# Tuning a nanobody against a phytoplasma DUF2963 protein

The target is a DUF2963 domain-containing protein from Strawberry lethal yellows phytoplasma, possibly a single domain of it: MNYQKTFYYLDGKTKRFVVEYYPDGKLNKATWFHKDGKTINCIIEYNPKTGKKTKYTKYNPDGTVFNEIYYNPNGSIKTTKKILIIHKKTYPK

The starting binder is a 115-residue nanobody (VHH): EVQLVESGGGLVQTGDSLRLSCAASGSISRFVQIAWFRQAPGKQRELVARVFIFGEIDYADFAKVRFTISRDTAKQTVYLQMSSLRPEDTAVYYCAVVSGRYDYWGQGTQVTVSS

Modelled complex:
């Protein structure tokens, strides 16, 4: 069973990021929030064997994926995938 | 499983500088958070500075200008450079880290700043 630990801004109340660990204590992923402490900003995923980043996912404010960066085992960028937002037409009220 | 040993404390005068060291028994590049805390007699323990594995650094308001947290990953050591020390900085200073779901603390090093 994976475990989570939440880290806060200095106010001690607003979520800043949440890390998830594998049962052996190795880092699985980190989820970053915007300053509102609710909206996901990005997610970083890790290789449990090396501790290196494997993937970075940036999110749009509506929760859809903005872009993804994939990493080689040595930590260099392997691929960047930018996902354009397909805007649904909405009218503000 | 993680041992932390602080050093570098002592008796100094107002205006002096002092560098605290925290030697870790494991790789400090794997700690999600590395922090310095302090506790003066009769007061609650308070954050001085912290650095996250992701590179972000926070300082308490009293420390922003005068103190600097840093790391030497080759020596597995964390530092707190303190400048322009004041009697109000008198406290036991603790190194603390977050590794996995656990927090680890050193035994502390006394800093005493005289007038």
């Amino acid at each position: 069973m994976n475990y989570q630990k939440t880290f806060y801004y200095l106010d001690g109340k607003t979520k800043r990021f949440v890390v998830e660990y594998y049962p052996d204590g190795k880092l699985n992923k980190a989820t970053w929030f915007h300053k509102d402490g609710k909206t996901i900003n990005c997610i970083i995923e890790y290789n449990p064997k090396t501790g290196k980043k494997t993937k970075y996912t940036k999110y749009n404010p509506d929760g859809t994926v903005f872009n993804e960066i994939y990493y080689n085992p040595n930590g260099s960028i392997k691929t960047t995938k930018k996902i354009l937002i397909i805007h649904k037409k909405t009218y503000p009220k | 499983e993680v041992q932390l040993v602080e050093s570098g404390g002592g008796l100094v005068q107002t205006g002096d500088s002092l560098r605290l060291s925290c030697a870790a028994s494991g790789s400090i590049s794997r700690f999600v958070q590395i922090a310095w805390f302090r506790q003066a007699p009769g007061k609650q323990r308070e954050l001085v500075a912290r650095v996250f594995i992701f590179g972000e650094i926070d300082y308490a308001d009293f420390a922003k200008v005068r103190f600097t947290i840093s790391r030497d990953t080759a020596k597995q050591t964390v530092y707190l450079q303190m400048s322009s020390l004041r009697p109000e900085d008198t406290a036991v200073y603790y190194c603390a880290v977050v590794s996995g779901r656990y927090d680890y603390w050193g035994q502390g090093t006394q800093v005493t700043v005289s007038s």

The site lies mostly on the target's strands, where F7, F17, V19, Y21, A30, W32 and Y46 form a largely aromatic surface. K5 and R16 add positive charge, and loop residues such as L10 and L27 complete the patch. All three of the nanobody's CDR loops reach it. Numbering is sequential along each chain, not by an antibody scheme.

Every structure and outcome here is computed, with variants compared by their predicted interfaces and nothing measured. Each variant is built on the best design so far, the template, and ranked against it.

## 1. E56I

The binder's E56, in CDR2, rests against the target's W32. What happens when this acid becomes a hydrophobic isoleucine?

The ranking hardly moves, so the template stays. I56 leans on the same tryptophan, which suggests that the contact needs only a stretch of hydrocarbon, something both side chains offer.

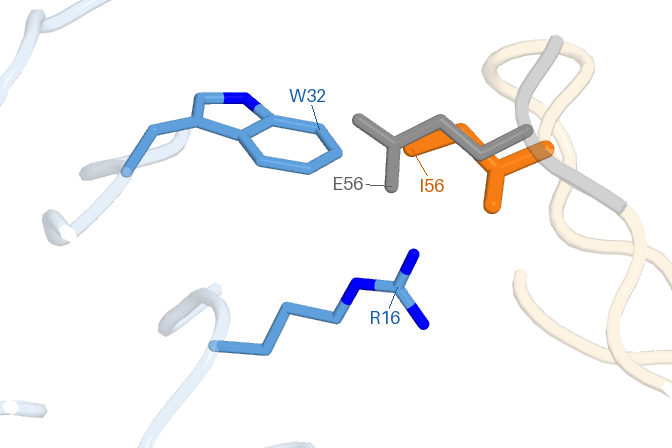
E56I beside target R16 and W32, with the old side chain in gray, the new one in orange and target residues in blue. Each close-up shows one of several predicted models, with close polar atoms joined by dashes; the text counts only contacts that most of the models share.

## 2. R50V

In CDR2, R50 hydrogen-bonds to the backbone of target Y8 but sits near the like charge of target R16. How does a small, neutral valine fare?

It ranks far worse and is dropped. The binder can no longer be placed with confidence. Valine removes the repulsion but cannot make the hydrogen bond, so the arginine probably gives more than it costs.

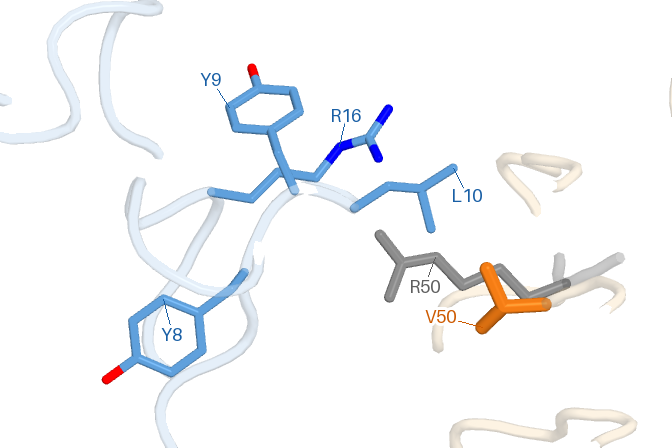
R50V with target Y8, Y9, L10 and R16.

## 3. Q33W/V98A

The binder's Q33 (CDR1) touches target F7, while V98 (CDR3) lies against target K5 and F7. What comes of enlarging the first and shrinking the second?

The pair ranks far worse, with no reliable pose, and the template stands. Tryptophan may crowd F7, or alanine may leave a gap beside it; this variant cannot tell the two apart.

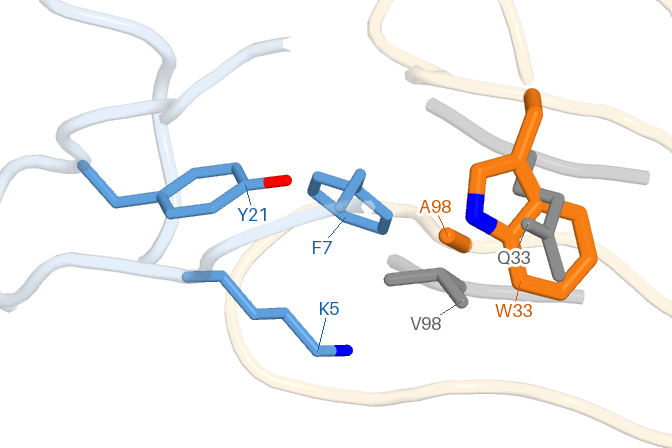
Q33W/V98A around target K5, F7 and Y21.

## 4. F54W

F54, in CDR2, nestles among the target's F17, V19, A30, W32 and Y46. How does a larger ring sit there?

This variant ranks better and becomes the template. W54 keeps F17, A30 and W32, trades V19 for I44, and hydrogen-bonds to Y46. Tryptophan likely suits the spot because it pairs a broad hydrophobic face with a ring NH that can donate to the tyrosine's hydroxyl.

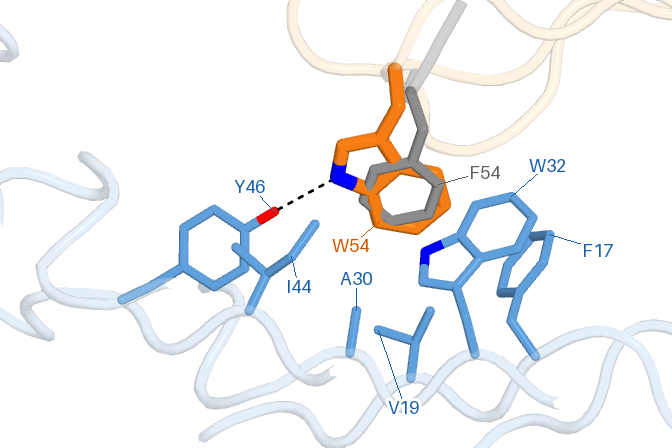
F54W among target F17, V19, A30, W32, I44 and Y46.

## 5. R50H/D58E

Alongside R50 and its bond to the target's Y8 backbone, the binder's D58 touches target L10 and forms a salt bridge with R16. What if R50 becomes a histidine and the acid grows by one carbon?

The result ranks far worse and is set aside, its binding mode uncertain. Histidine may fall short of Y8, which would fit the valine result, but glutamate could also misplace the salt bridge.

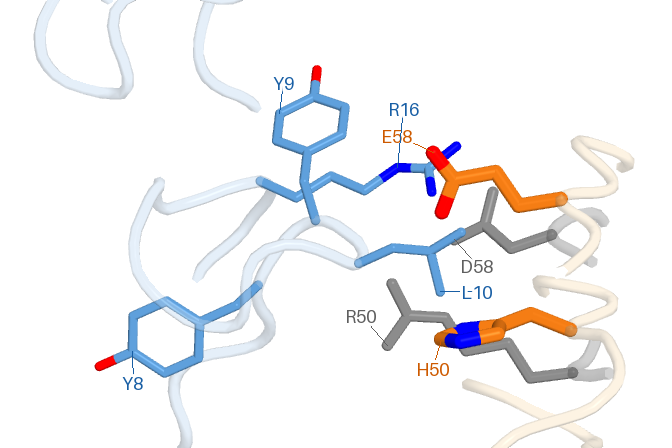
R50H/D58E near target Y8, Y9, L10 and R16.

## 6. F52Y/I53P

In CDR2, F52 lies against target R16 and F17, and I53 just grazes target L27. What do an added hydroxyl and a proline do here?

They rank far worse, leaving the template unchanged. No trustworthy pose emerges. Proline could distort the loop just ahead of the binder's W54, or the hydroxyl could end up in a greasy spot without a partner.

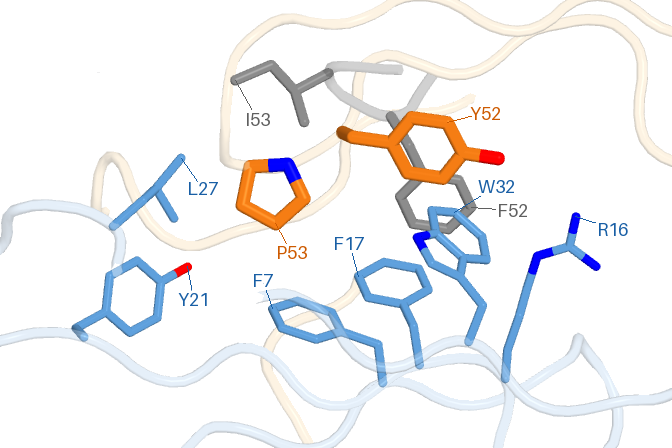
F52Y/I53P with target F7, R16, F17, Y21, L27 and W32.

## 7. S29A

S29, in CDR1, has no consistent contact with the target. Does removing its hydroxyl matter?

The variant ranks about level with the template and is not adopted. A29 stays clear of the target too, so there is presumably little to gain or lose.

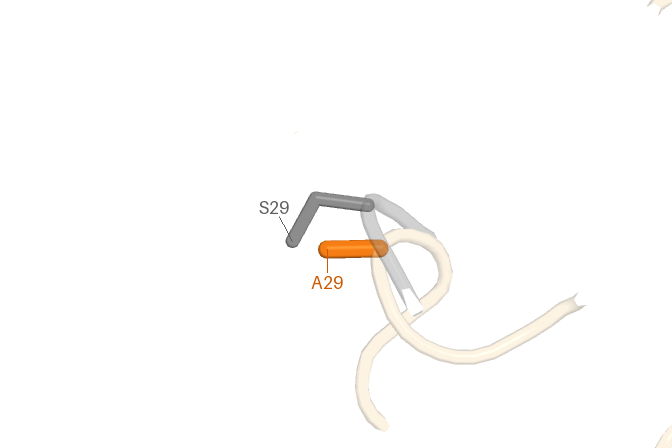
S29A, with no target residue close enough to draw.

## 8. V32T/E56I

The binder's V32, in CDR1, contacts target F7, F17 and Y21, while E56 now only brushes target R16 and W32. How does a threonine at 32 fare together with the isoleucine at 56?

The combination ranks better, and both swaps join the template. T32 keeps F7, gives up F17 and hydrogen-bonds to Y21. I56 settles against target F17 and W32, and the binder's F52 picks up F7.

Threonine has about the shape of valine, so it can plausibly offer Y21 a hydroxyl without crowding. It is tempting to credit V32T, but E56I was neutral on a template without W54, and either swap may contribute here.

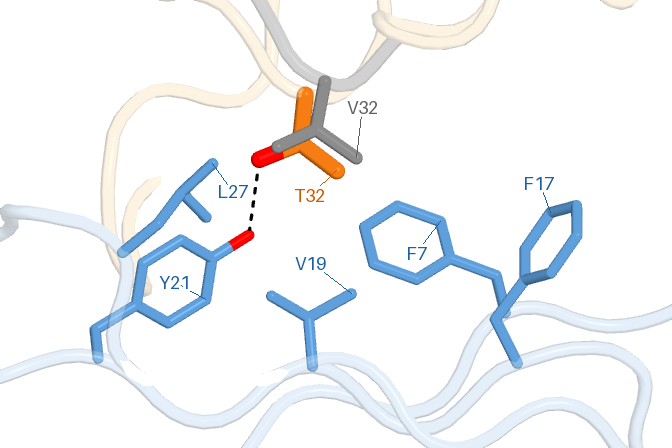
The V32T swap with target F7, F17, V19, Y21 and L27.

## 9. I53M/R101Y

I53 makes only a glancing contact with target L27, and R101, in CDR3, rests on target Y3. What about a flexible methionine and an aromatic ring in their places?

This pair ranks far worse and goes no further. The prediction offers no dependable pose to inspect. The loop may need the branched isoleucine, or Y3 may prefer an arginine, whose flat, charged tip suits aromatic rings.

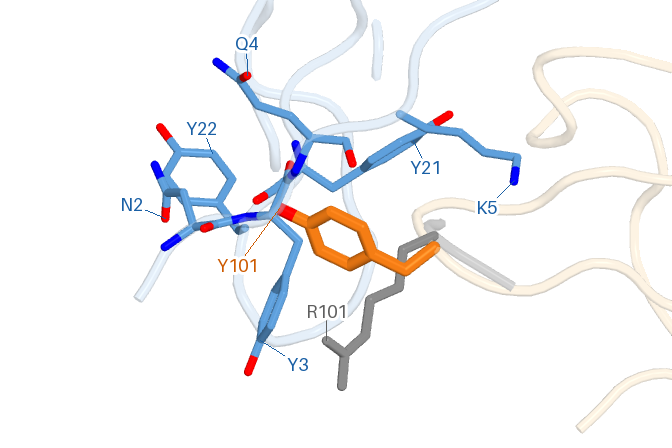
R101Y, laid onto the earlier design's pose, near target Y3, K5, Y21 and Y22.

## 10. F52Y/V98M

The binder's F52 now contacts target F7 and F17, and V98 still lies against K5 and F7. How does the tyrosine do when its partner is a methionine at 98?

Far worse is where it ranks, so the template holds. Y52 keeps both aromatic neighbors, but M98 only skims K5 and F7. The binder loses Q33's contact with F7 and G100's backbone hydrogen bond to Y21, while R101 gains a bond to the target's P23 backbone.

The longer methionine may fit poorly and displace CDR3. Tyrosine remains a suspect too, since both variants carrying it fall sharply.

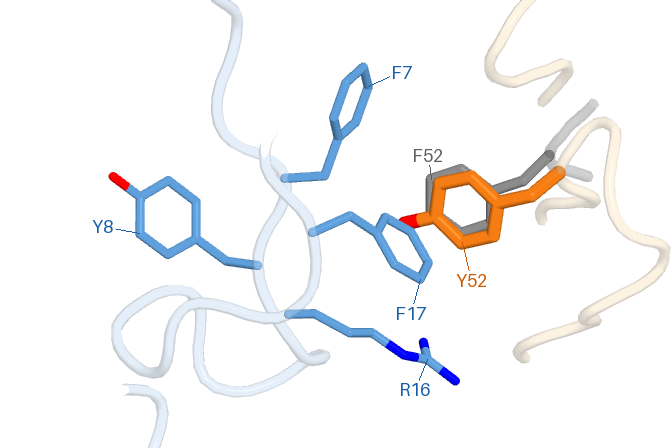
The F52Y swap beside target F7, Y8, R16 and F17.

## 11. D58S

D58 touches target L10 and pairs with target R16. What happens with a small, uncharged serine?

This single swap ranks far worse and is discarded, with the binder's placement left unclear. The lost salt bridge is the likely cause. The acid may also ease the repulsion between binder R50 and target R16, which serine cannot do.

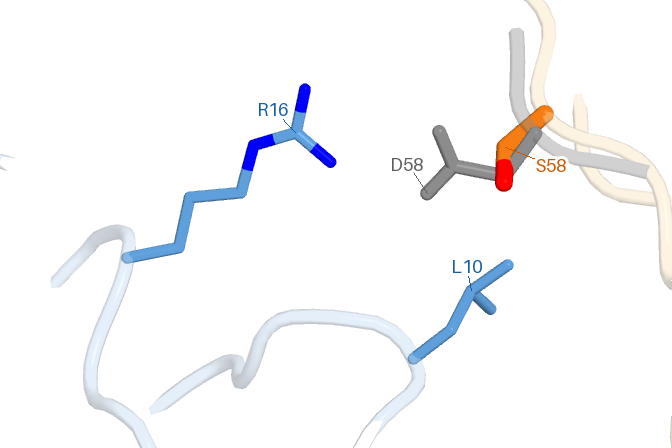
D58S, laid onto the earlier design's pose, with target L10 and R16.

## 12. G100W/R101F

In CDR3, G100 hydrogen-bonds through its backbone to target Y21, and R101 lies on target Y3. What do two aromatic side chains bring?

The variant ranks far worse, and neither is kept. W100 spreads over target Y3, Y21, P23, D24 and G25, and the binder's S99 gains a backbone bond to K5. But F101 hardly reaches Y3, the glycine's bond is gone, and Q33 leaves F7.

Wider contact is evidently not enough. The loop may rely on glycine's flexibility, on the arginine, or on both.

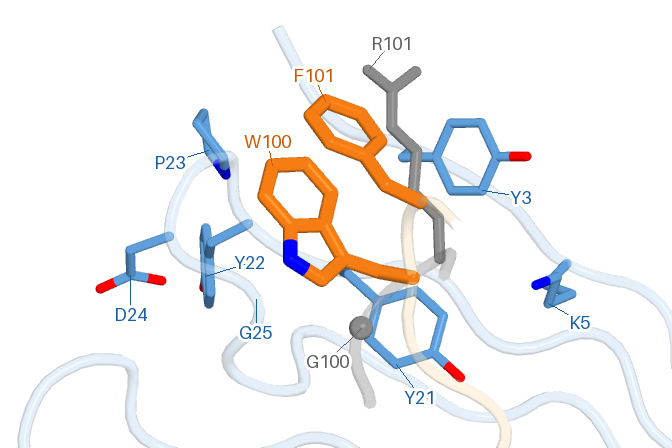
G100W/R101F near target Y3, K5, Y21, Y22, P23, D24 and G25.

## 13. W54F

The binder's W54 sits among target F17, V19, A30 and W32 and hydrogen-bonds to Y46. With T32 and I56 in place, what does returning to phenylalanine do?

The reversal ranks far worse, so W54 stays. The pose shifts, leaving F54 out of the pocket and only faintly touching target K5 and Y21. The binder's Q33 and G100 lose their contacts as well.

Tryptophan's size and hydrogen bond probably help fix the pose. Yet F54 occupied this pocket in the starting design, so the penalty seems to depend on the surrounding residues.

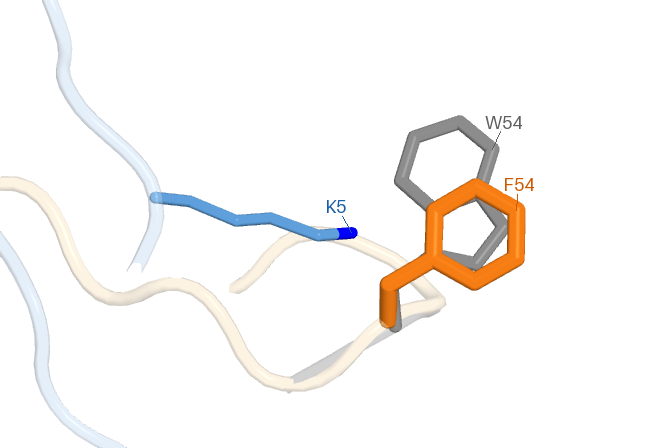
W54F near target K5, with the old binder laid onto the new pose.

## 14. F52W/S99R

F52 lies against target F7 and F17, while S99, in CDR3, has no stable target contact. What follows when both grow larger?

The pair ranks better and forms the new template. W52 keeps F7 and F17, and R99 comes lightly into contact with target D24. The larger ring may cover the phenylalanines more fully, and the arginine may feel the acid's pull, but neither swap is tested alone.

The contacts explain little of the gain. Binder Q33 loses F7 and G100 loses its bond to Y21 here too, so those losses need not be what hurt earlier variants.

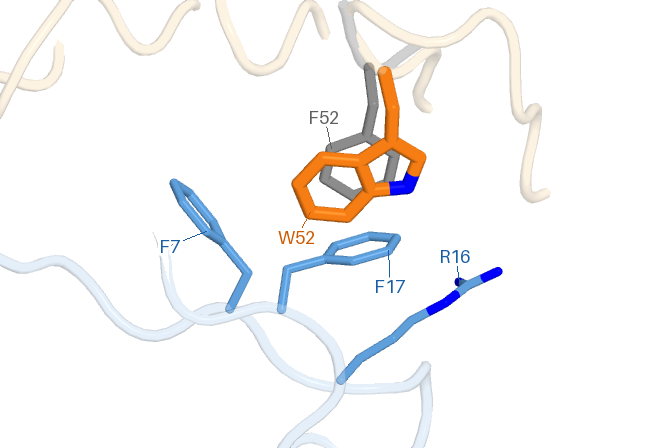
The F52W swap with target F7, R16 and F17.

## 15. Y59F

Y59, in CDR2, is at the very fringe of target L10. Does its hydroxyl count?

The ranking is essentially unchanged, and the template keeps its tyrosine. F59 makes the same marginal contact, suggesting that the hydroxyl does little for this interface.

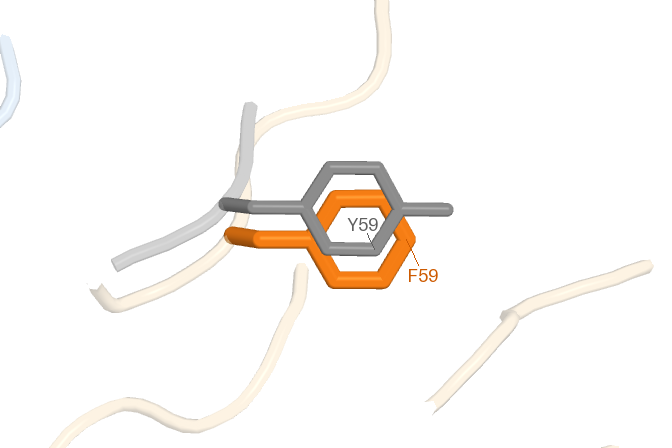
Y59F, with no target residue near enough to be shown.

## 16. V98T

The binder's V98 rests against target K5 and F7. How does a polar residue of similar shape compare?

It ranks about the same, so valine stays. T98 preserves both contacts. A compact, branched shape may matter more than strict hydrophobicity, which fits the poor showing of the pairs containing alanine or methionine without proving their blame.

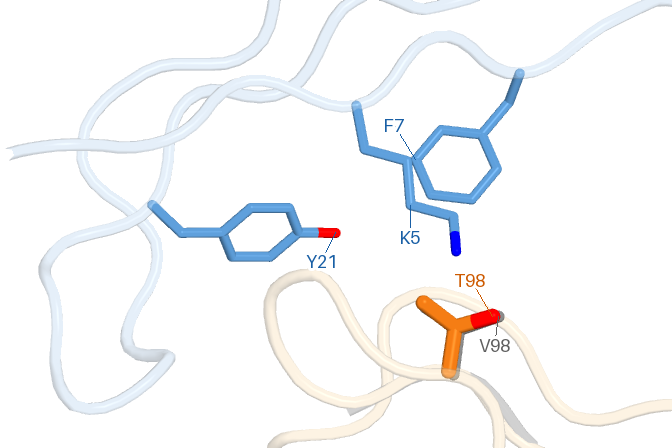
V98T beside target K5, F7 and Y21.

## What this target wants

The best design overall is variant 14, carrying V32T/F52W/F54W/E56I/S99R. It ranks far better than the start, and its interface is predicted with confidence: EVQLVESGGGLVQTGDSLRLSCAASGSISRFTQIAWFRQAPGKQRELVARVWIWGIIDYADFAKVRFTISRDTAKQTVYLQMSSLRPEDTAVYYCAVVRGRYDYWGQGTQVTVSS

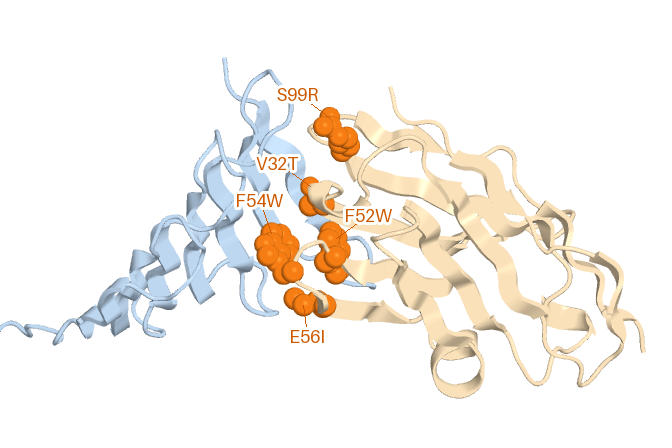
The final complex, with the target in pale blue, the binder in pale orange and side chains that differ from the start as orange spheres.

The predictions favor large aromatics in CDR2 against the target's aromatic strands. The clearest case is the binder's W54, which sits among F17, V19, A30 and W32 and bonds to Y46. Binder W52 covers F7 and F17, I56 adds hydrophobic contact with F17 and W32, and T32 supplies a small polar partner for Y21, though these three earn their places only in pairs of swaps.

They also favor keeping two charged binder residues: R50 for the target's Y8 backbone and D58 for its R16. In CDR3, position 98 takes a small branched residue against K5 and F7. R101 on target Y3 and D103's salt bridge to K5 persist, although neither is tested alone.

The swaps to avoid, by these predictions, are R50V, D58S and a return to F54. Tyrosine at 52, proline or methionine at 53, tryptophan at 33 and aromatics at 100 or 101 deserve caution, since they appear only in pairs that rank far worse. Conservative swaps at 29 and 59 make little difference.